# Side-chain swaps in a minibinder against a MIP18 family-like protein

The binder covered a helical face, a neighbouring strand edge and nearby loops on its target, a MIP18 family-like domain-containing protein from Verrucomicrobiota. All structures and binding effects described here were computed, and none was measured.

Target sequence: MNPIETECWEELKCVYDPEIPVNIVDLGLVYAVEAETIEKGAIDITVTMTLTHPGCTMGPYIMAQAKDRLSAIPDVKNVTMELVWDPPWTQERLSEAGKMQLGLL

Starting binder, 84 residues: MSLKQKLMAAMFAVIMMLNPEARNPKFVVDEENIPVKKTSEKDLDKVIDEVAKEYGFSEKEKEELRKVVLEAYRKRLKEYEAQQ

Folding the sequences together gives this model.
Amino acid sequence: MNPIETECWEELKCVYDPEIPVNIVDLGLVYAVEAETIEKGAIDITVTMTLTHPGCTMGPYIMAQAKDRLSAIPDVKNVTMELVWDPPWTQERLSEAGKMQLGLL
Amino acid sequence: MSLKQKLMAAMFAVIMMLNPEARNPKFVVDEENIPVKKTSEKDLDKVIDEVAKEYGFSEKEKEELRKVVLEAYRKRLKEYEAQQ
């Protein structure tokens, strides 16, 4: 994983679901992070993520926080948020840390 | 939460409500996906009202949301018309 993508994953661990007190990485909502260096050393980031269900009213809030945080990384010019529904999220996507925080272990 | 963060989240909600794609498993949440061909400013006002209500916006915050949504819509419409 290149250093910029590593930094992106670390920043996304600071983004929380306001209804579930677990960051979106440990929730398993983030499916992919891709960073591409473009002209003049500018960086484009694409985040592919889902939500726990299609009726999640806080989804736009979560995506806006993610975009805002990644946009603050030096040399990042664009952050694209891709919302996907396939594969659908299930509780099996929670990390071990996420399960511990929610008392599922 | 700052007004900037509230407006960004509300803008994403507006974009998502304007694009209910049941057959598309992937959607890019971006101002460029505001549908101008079949969406009027009246349609935008309806969606803005619904998002503002859901997010608990004051009338001042709702007007700020309206400004940013309409600016994005009119920019997209101008680009669309230039392609005709």
């Amino acid at each position: 994983m290149n250093p910029i993508e590593t930094e992106c994953w670390e920043e996304l661990k600071c983004v929380y679901d306001p209804e579930i007190p677990v960051n979106i990485v440990d929730l398993g909502l983030v499916y992919a992070v891709e960073a591409e260096t473009i002209e003049k050393g500018a960086i484009d980031i694409t985040v592919t993520m889902t939500l726990t269900h299609p009726g999640c009213t806080m989804g736009p809030y979560i995506m806006a926080q993610a975009k805002d945080r990644l946009s603050a990384i030096p040399d990042v010019k664009n952050v694209t948020m891709e919302l996907v529904w396939d594969p659908p999220w299930t509780q099996e996507r929670l990390s071990e840390a996420g399960k511990m925080q929610l008392g599922l272990l | 939460m700052s007004l900037k963060q509230k407006l960004m989240a509300a803008m994403f909600a507006v974009i998502m409500m304007l694009n209910p794609e049941a057959r598309n498993p992937k959607f890019v949440v971006d101002e460029e996906n505001i549908p101008v061909k079949k969406t009027s400013e009246k349609d935008l006002d309806k969606v803005i009202d619904e998002v503002a209500k859901e997010y608990g916006f004051s009338e001042k915050e709702k007007e700020e949301l309206r400004k940013v949504v309409l600016e994005a819509y009119r920019k997209r419409l101008k680009e669309y018309e230039a392609q005709q």

The binder's first helix laid M8, A9, F12, A13 and M16 across a mostly nonpolar patch formed by target P60, Y61, M63, A64 and K67. In the following loop, P25, F27 and V29 made backbone hydrogen bonds with target W85, L83 and M81, respectively. Each mutant was compared with the reference, the best design up to that point, initially the starting binder.

## K4L, F12L and M16E

Together, K4L, F12L and M16E lowered predicted affinity. In the first helix, K4 had grazed target D68, F12 had spanned target P60, M63, A64 and K67, and M16 had rested on target P60 and M63. The mutant could not be placed reliably. Shrinking the aromatic side chain while bringing a charge to a nonpolar patch plausibly spoiled the fit.

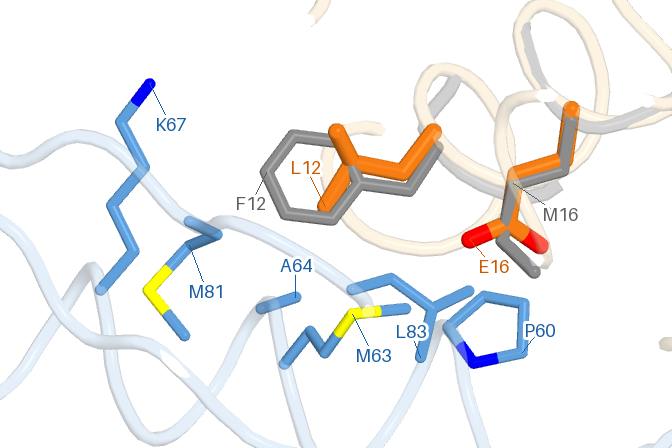
F12L and M16E are overlaid on the reference pose, with old side chains gray, new ones orange and target residues, including P60, M63, A64 and K67, blue. Each close-up shows one of several predicted models, with close polar atoms joined by dashes; the text follows the consensus of the predictions, so the two can differ.

## P25R, F27E and Y55I

Given P25R, F27E and Y55I, the binder was expected to bind worse. P25 and F27 had bonded to the backbone of target W85 and L83, while Y55, in the second helix, skimmed target T57, P60 and Y61. No dependable pose emerged. Backbone bonds need no particular side chain, so any harm from the new charges may have come through the loop's shape.

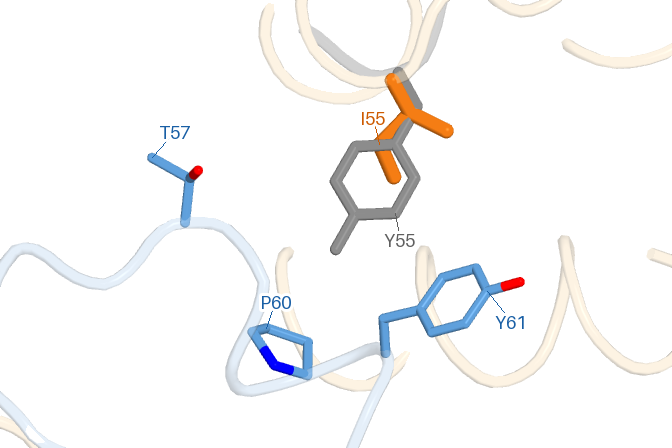
Y55I is overlaid on the reference pose beside target T57, P60 and Y61.

## F12M and E54D

With F12M and E54D in place, the binder was predicted to underperform the reference. F12 had sat centrally on the helical patch, whereas E54, in the second helix, only brushed target T57. The new arrangement was uncertain. Methionine is nonpolar but flexible, and may have been a poor substitute for a broad, rigid ring.

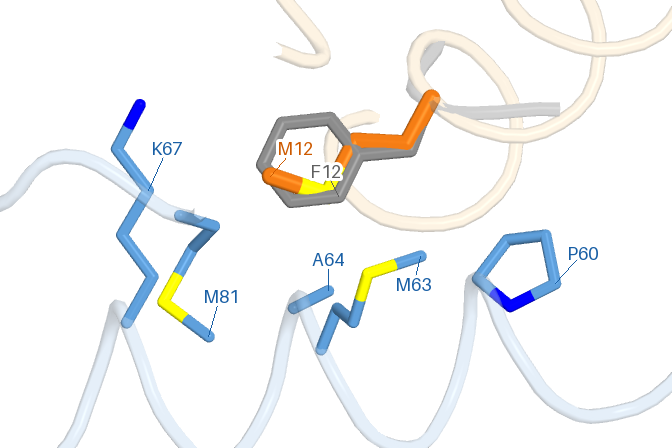
F12M is shown with target P60, M63, A64 and K67.

## M16I and E54I

The effect of M16I and E54I was a drop in computed affinity. M16 had reached target P60 and M63, and E54 had lain at the edge of target T57, but their replacements could not be located with confidence. Isoleucine branches close to the backbone and may have lacked methionine's reach.

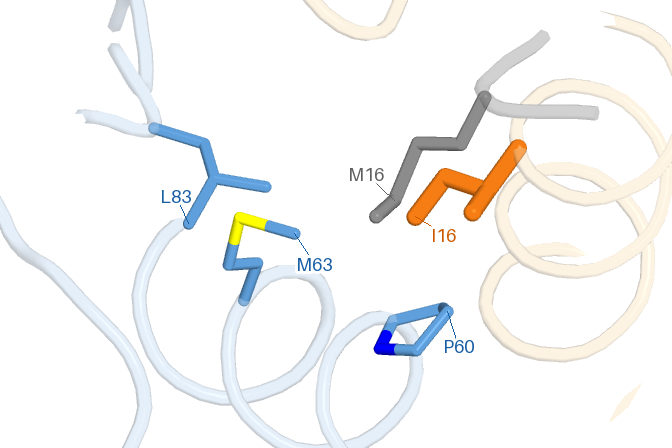
M16I appears beside target P60, M63 and L83.

## F12L and E54D

Once given F12L and E54D, the binder was predicted to hold the target less well. Its placement was unreliable, leaving the fate of F12's contacts with the target helix unknown. Leucine offers less surface than phenylalanine, which could explain the loss, although the shorter acid near target T57 may also have contributed.

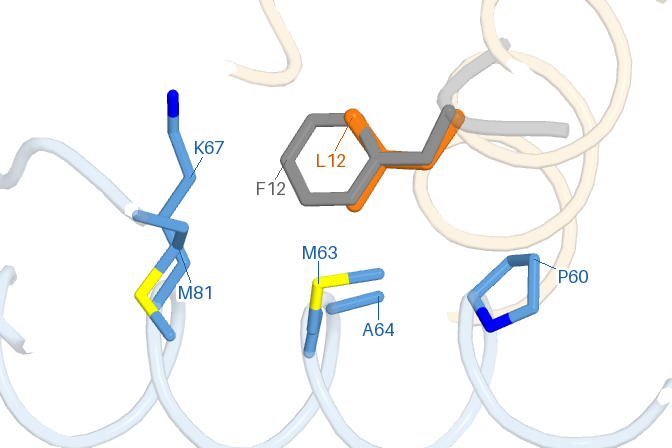
F12L is drawn among target P60, M63, A64 and K67.

## A13Q, F27V and V28E

Carrying A13Q, F27V and V28E, the binder fell behind the reference in the predictions. A13 had touched target P60, F27 had bonded to target L83, and V28 had lightly met target T80, M81 and E82. No clear binding mode remained. Glutamate at position 28 might have repelled target E82, and glutamine brought a polar group toward a nonpolar ring.

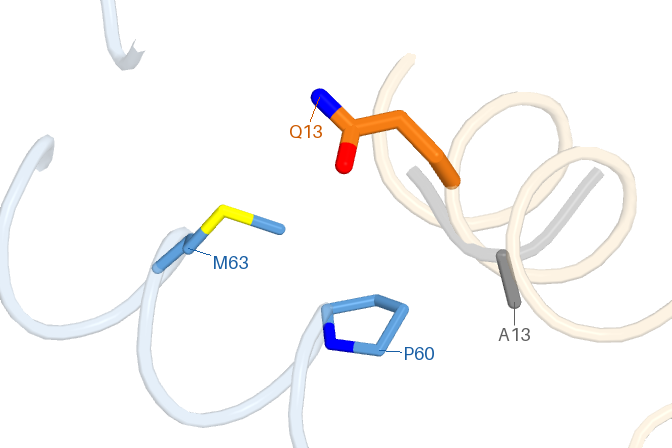
A13Q is shown near target P60 and M63.

## M8F, V29I and E54L

The swaps M8F, V29I and E54L reduced modelled affinity. M8 had covered target A64, V29 had leaned on target M63 while bonding to target M81, and E54 had just reached target T57. The added bulk at positions 8 and 29 may have fitted poorly, but the pose was too uncertain to show this.

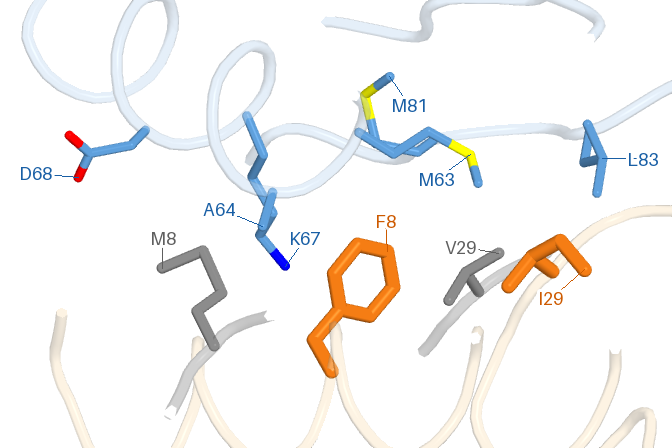
V29I and M8F appear with target M63, A64, K67 and M81.

## Q5G, A13V and E54N

With Q5G, A13V and E54N introduced, weaker binding was expected. A13 had rested against target P60, while Q5 and E54 made glancing contact with target D68 and T57, respectively. The mutant had no trustworthy pose. All the incoming residues favor helices less than those they replaced, so the binder's helices may have been destabilized.

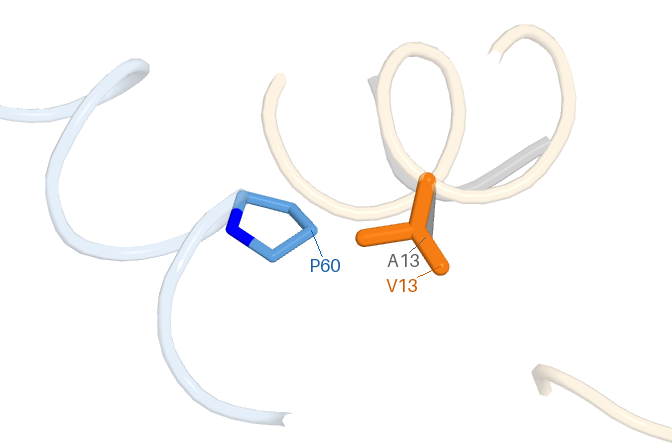
A13V is overlaid on the reference pose next to target P60.

## A13L and N24S

With A13L and N24S in place, the binder was predicted to outbind the reference, and so replaced it. L13 kept alanine's contact with target P60, and S24 in the loop brushed target W85, where N24 had lacked a stable partner. Elsewhere, E54 gained a hydrogen bond to target T57, and Y55 bonded to that residue's backbone and settled against target Y61. F12 lost target K67, and M16 lost target P60 and M63. Closer engagement of the second helix plausibly outweighed these losses, though neither swap could be credited alone.

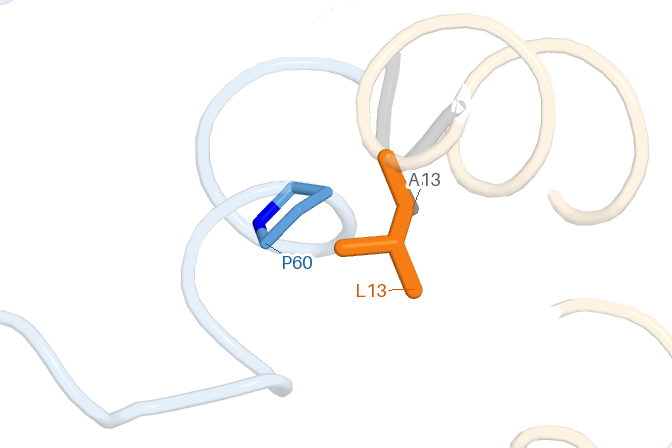
A13L is shown beside target P60.

## K4Y, V28M and V29E

Applied to this new reference, K4Y, V28M and V29E lowered predicted affinity. K4 had formed a salt bridge with target D68, V28 had skimmed the target strand, and V29 had nestled against target M63 and L83 while bonding to target M81. The binder adopted a different pose in which none of the new residues held a lasting contact. Losing the charge pair and putting an acid in a nonpolar site were both plausible causes.

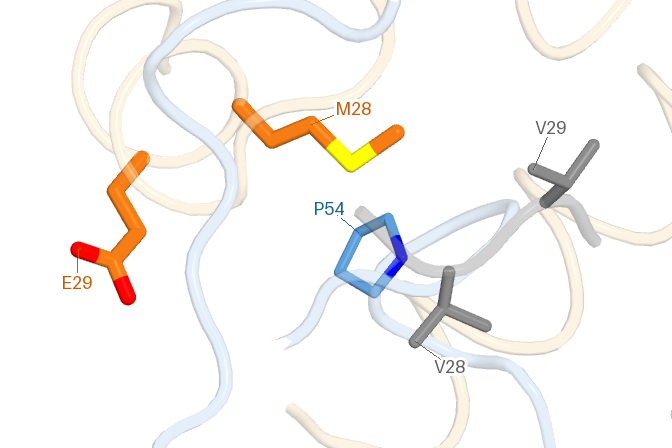
V29E and V28M are shown with target P54, with the old binder laid onto the new pose.

## A9K and F27L

Given A9K and F27L, the binder was expected to bind far worse. A9 had lain against target Y61, and F27 had paired with the backbone of target L83. No reliable complex was obtained. Alanine lets helices approach closely, and a long, charged lysine may have prevented that approach.

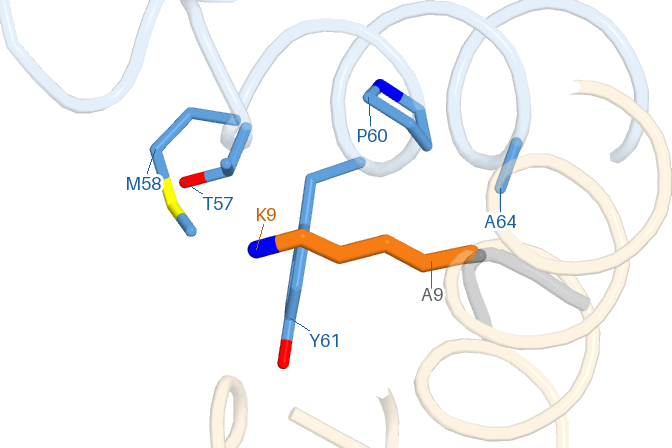
A9K is overlaid on the reference pose among target M58, P60, Y61 and A64.

## M1N, R23F and V28H

Bearing M1N, R23F and V28H, the binder fell far short of the reference in predicted binding. M1 had rested on target Y61 and loop residue R23 on target P54, while V28 grazed the target strand. The mutant's position was unresolved. Asparagine may have removed useful nonpolar cover from target Y61, but the old contacts did not explain so large a loss.

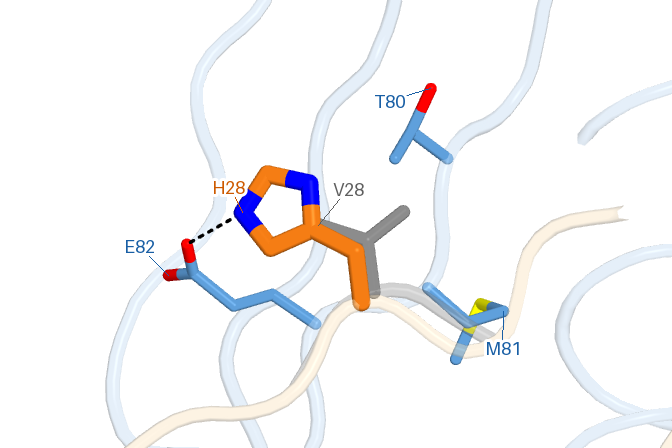
V28H appears alongside target T80, M81 and E82.

## F12H, E54D and Y55G

The combination of F12H, E54D and Y55G sharply cut computed affinity. F12 had covered target P60, M63 and A64, E54 and Y55 had hydrogen-bonded to target T57, and Y55 had also lain against target M58 and Y61. The new pose was doubtful. A more polar ring, a shorter acid and a missing side chain probably loosened both binder helices from the target.

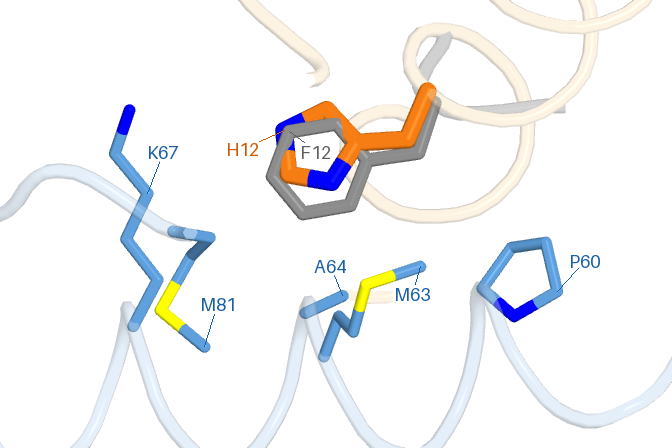
F12H is overlaid on the reference pose with target P60, M63, A64 and K67.

## A9Q, K26R and Y55R

On receiving A9Q, K26R and Y55R, the binder was predicted to bind much more weakly. A9 and Y55 had both contacted target Y61, and K26 in the loop had formed a salt bridge with target E82. The mutant could not be positioned with confidence. Arginine preserved the charge at position 26, making the long polar residues near target Y61 the likelier cause.

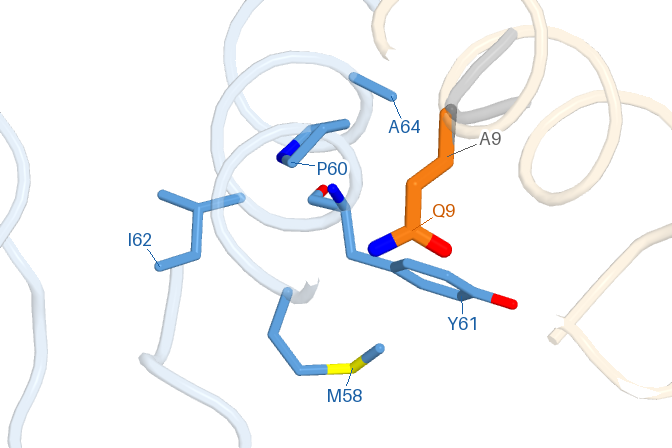
A9Q is overlaid on the reference pose near target P60, Y61 and A64.

## P25G, K26R and E54M

With P25G, K26R and E54M in place, the binder surpassed the reference in modelled binding, and all three swaps were carried forward. R26 retained lysine's salt bridge with target E82 and its contact with target V84. G25 lost proline's backbone bond to target W85, and M54 gave up glutamate's hold on target T57. However, M16 regained target M63, and V28 closed onto target T80. A more flexible loop may have allowed this nonpolar packing, although the swaps were not separated.

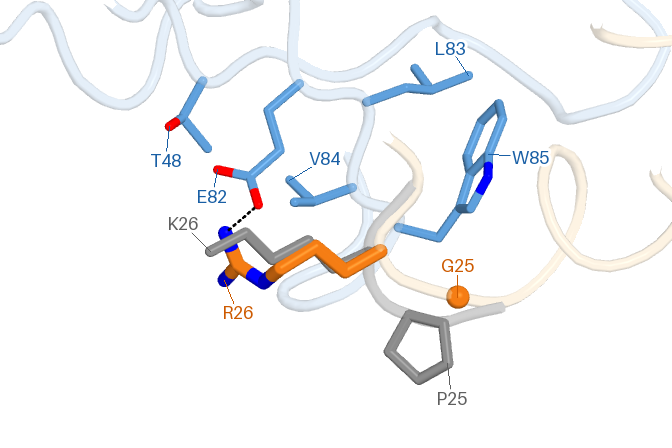
K26R and P25G are shown with target E82, L83, V84 and W85.

## Q5H, A9W and Y55F

Together, Q5H, A9W and Y55F greatly lowered predicted affinity. Q5 had only skirted target A64 and D68, A9 and Y55 had met target Y61, and Y55 had bonded to the backbone of target T57. No convincing pose was found. Tryptophan probably crowded position 9, consistent with the large losses in mutants carrying lysine or glutamine there.

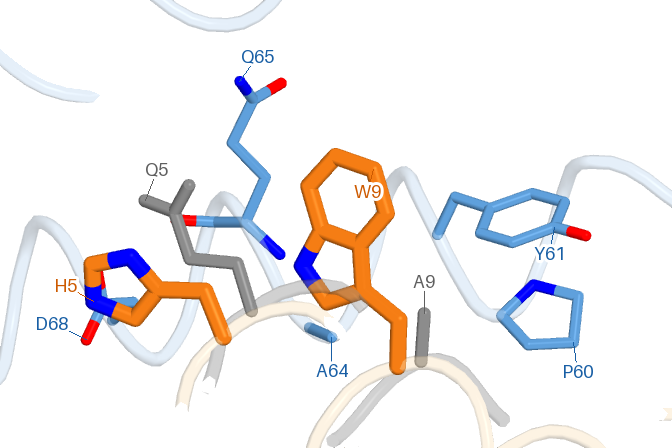
A9W and Q5H appear with target Y61, A64, Q65 and D68.

## T39V and Y55F

Given T39V and Y55F, the binder was expected to bind less tightly. Loop position 39 had no persistent contact with the target before or after. F55 still lay against target Y61 but, lacking tyrosine's hydroxyl, lost the hydrogen bond to the backbone of target T57. That bond was the simplest explanation, although an indirect effect of T39V remained possible.

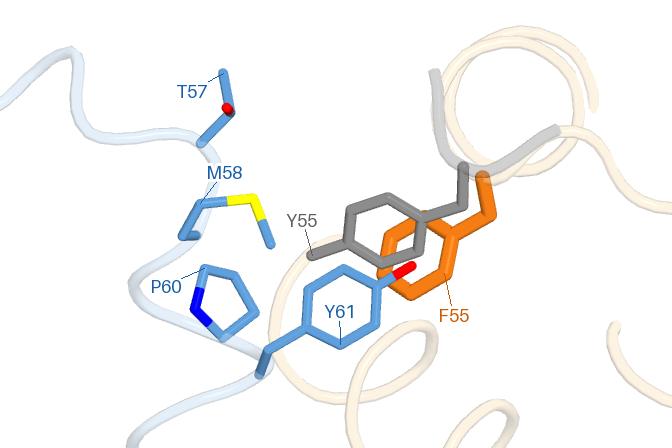
Y55F is drawn beside target T57, M58, P60 and Y61.

## L13A, E32R and D45E

With L13A, E32R and D45E in place, the binder was predicted to outperform the reference and took its place. The restored A13 touched target P60, as leucine had. Neither loop position 32 nor position 45 in the second helix engaged the target consistently, before or after. The contacts at these sites did not explain the gain, but leucine at position 13 was evidently dispensable in this setting.

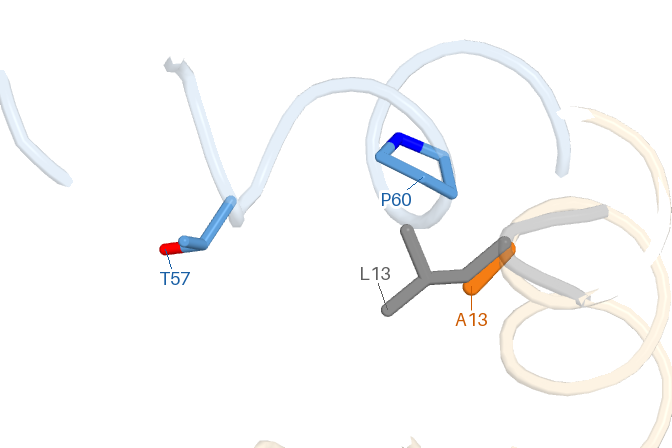
L13A is shown near target T57 and P60.

## M8E, R23Q and Y55F

The result of M8E, R23Q and Y55F was lower computed affinity. E8 kept methionine's contact with target A64 but brought a negative charge close to target D68. Q23, like arginine, only brushed target P54 and W85. F55 lost the bond to target T57 and merely grazed target P60, from which M16 also withdrew. Charge repulsion and the missing hydroxyl may both have contributed.

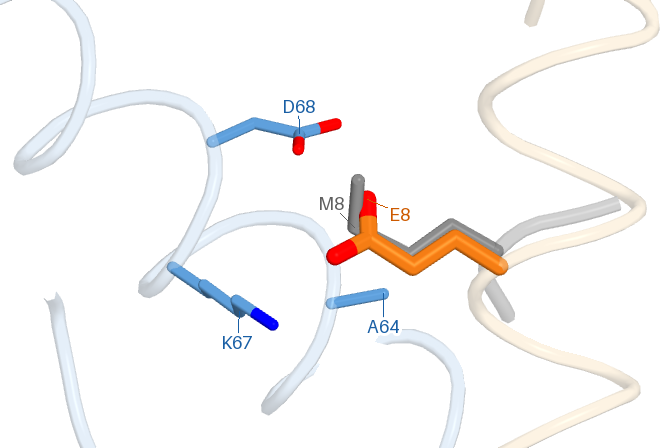
M8E appears with target A64, K67 and D68.

## The resulting design: N24S, P25G, K26R, E32R, D45E and E54M

The best design overall was the reference established by L13A, E32R and D45E, and it was predicted to bind far better than the starting binder.

Final sequence: MSLKQKLMAAMFAVIMMLNPEARSGRFVVDERNIPVKKTSEKDLEKVIDEVAKMYGFSEKEKEELRKVVLEAYRKRLKEYEAQQ

Its interface was modelled with confidence. The first helix kept its original packing, A22 made a backbone hydrogen bond to target W85, and V28 lay against target T80 and E82. M54 now rested on target T57, whose backbone accepted a hydrogen bond from Y55.

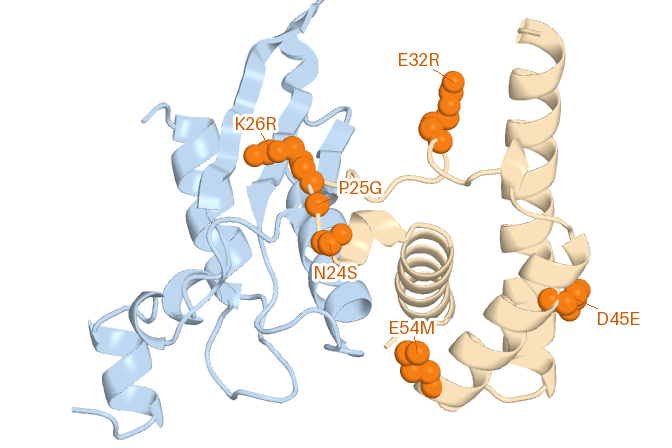
The whole final complex is shown with the target pale blue, the binder pale orange and the side chains that differ from the start as orange spheres.

## What the predictions favored

Because swaps always came in groups, preferences at single positions remained inferences. Against the target helix, the predictions favored a nonpolar binder face, with phenylalanine at position 12, flexible methionines at 8 and 16, and a small alanine at 9 facing target Y61, which binder M1 also covered. Position 13 accommodated alanine or leucine against target P60.

Along the target strand, they favored backbone pairing through F27 and V29, valines at 28 and 29, and a positive side chain at 26 opposite target E82. In the second helix they favored tyrosine at 55, whose hydroxyl could reach the backbone of target T57, while position 54 accepted glutamate or methionine.

The changes to avoid were those that accompanied weaker predicted binding: enlarging position 9, replacing F12 or F27, removing the hydroxyl of Y55, and placing acids against the nonpolar patch or near target D68 and E82.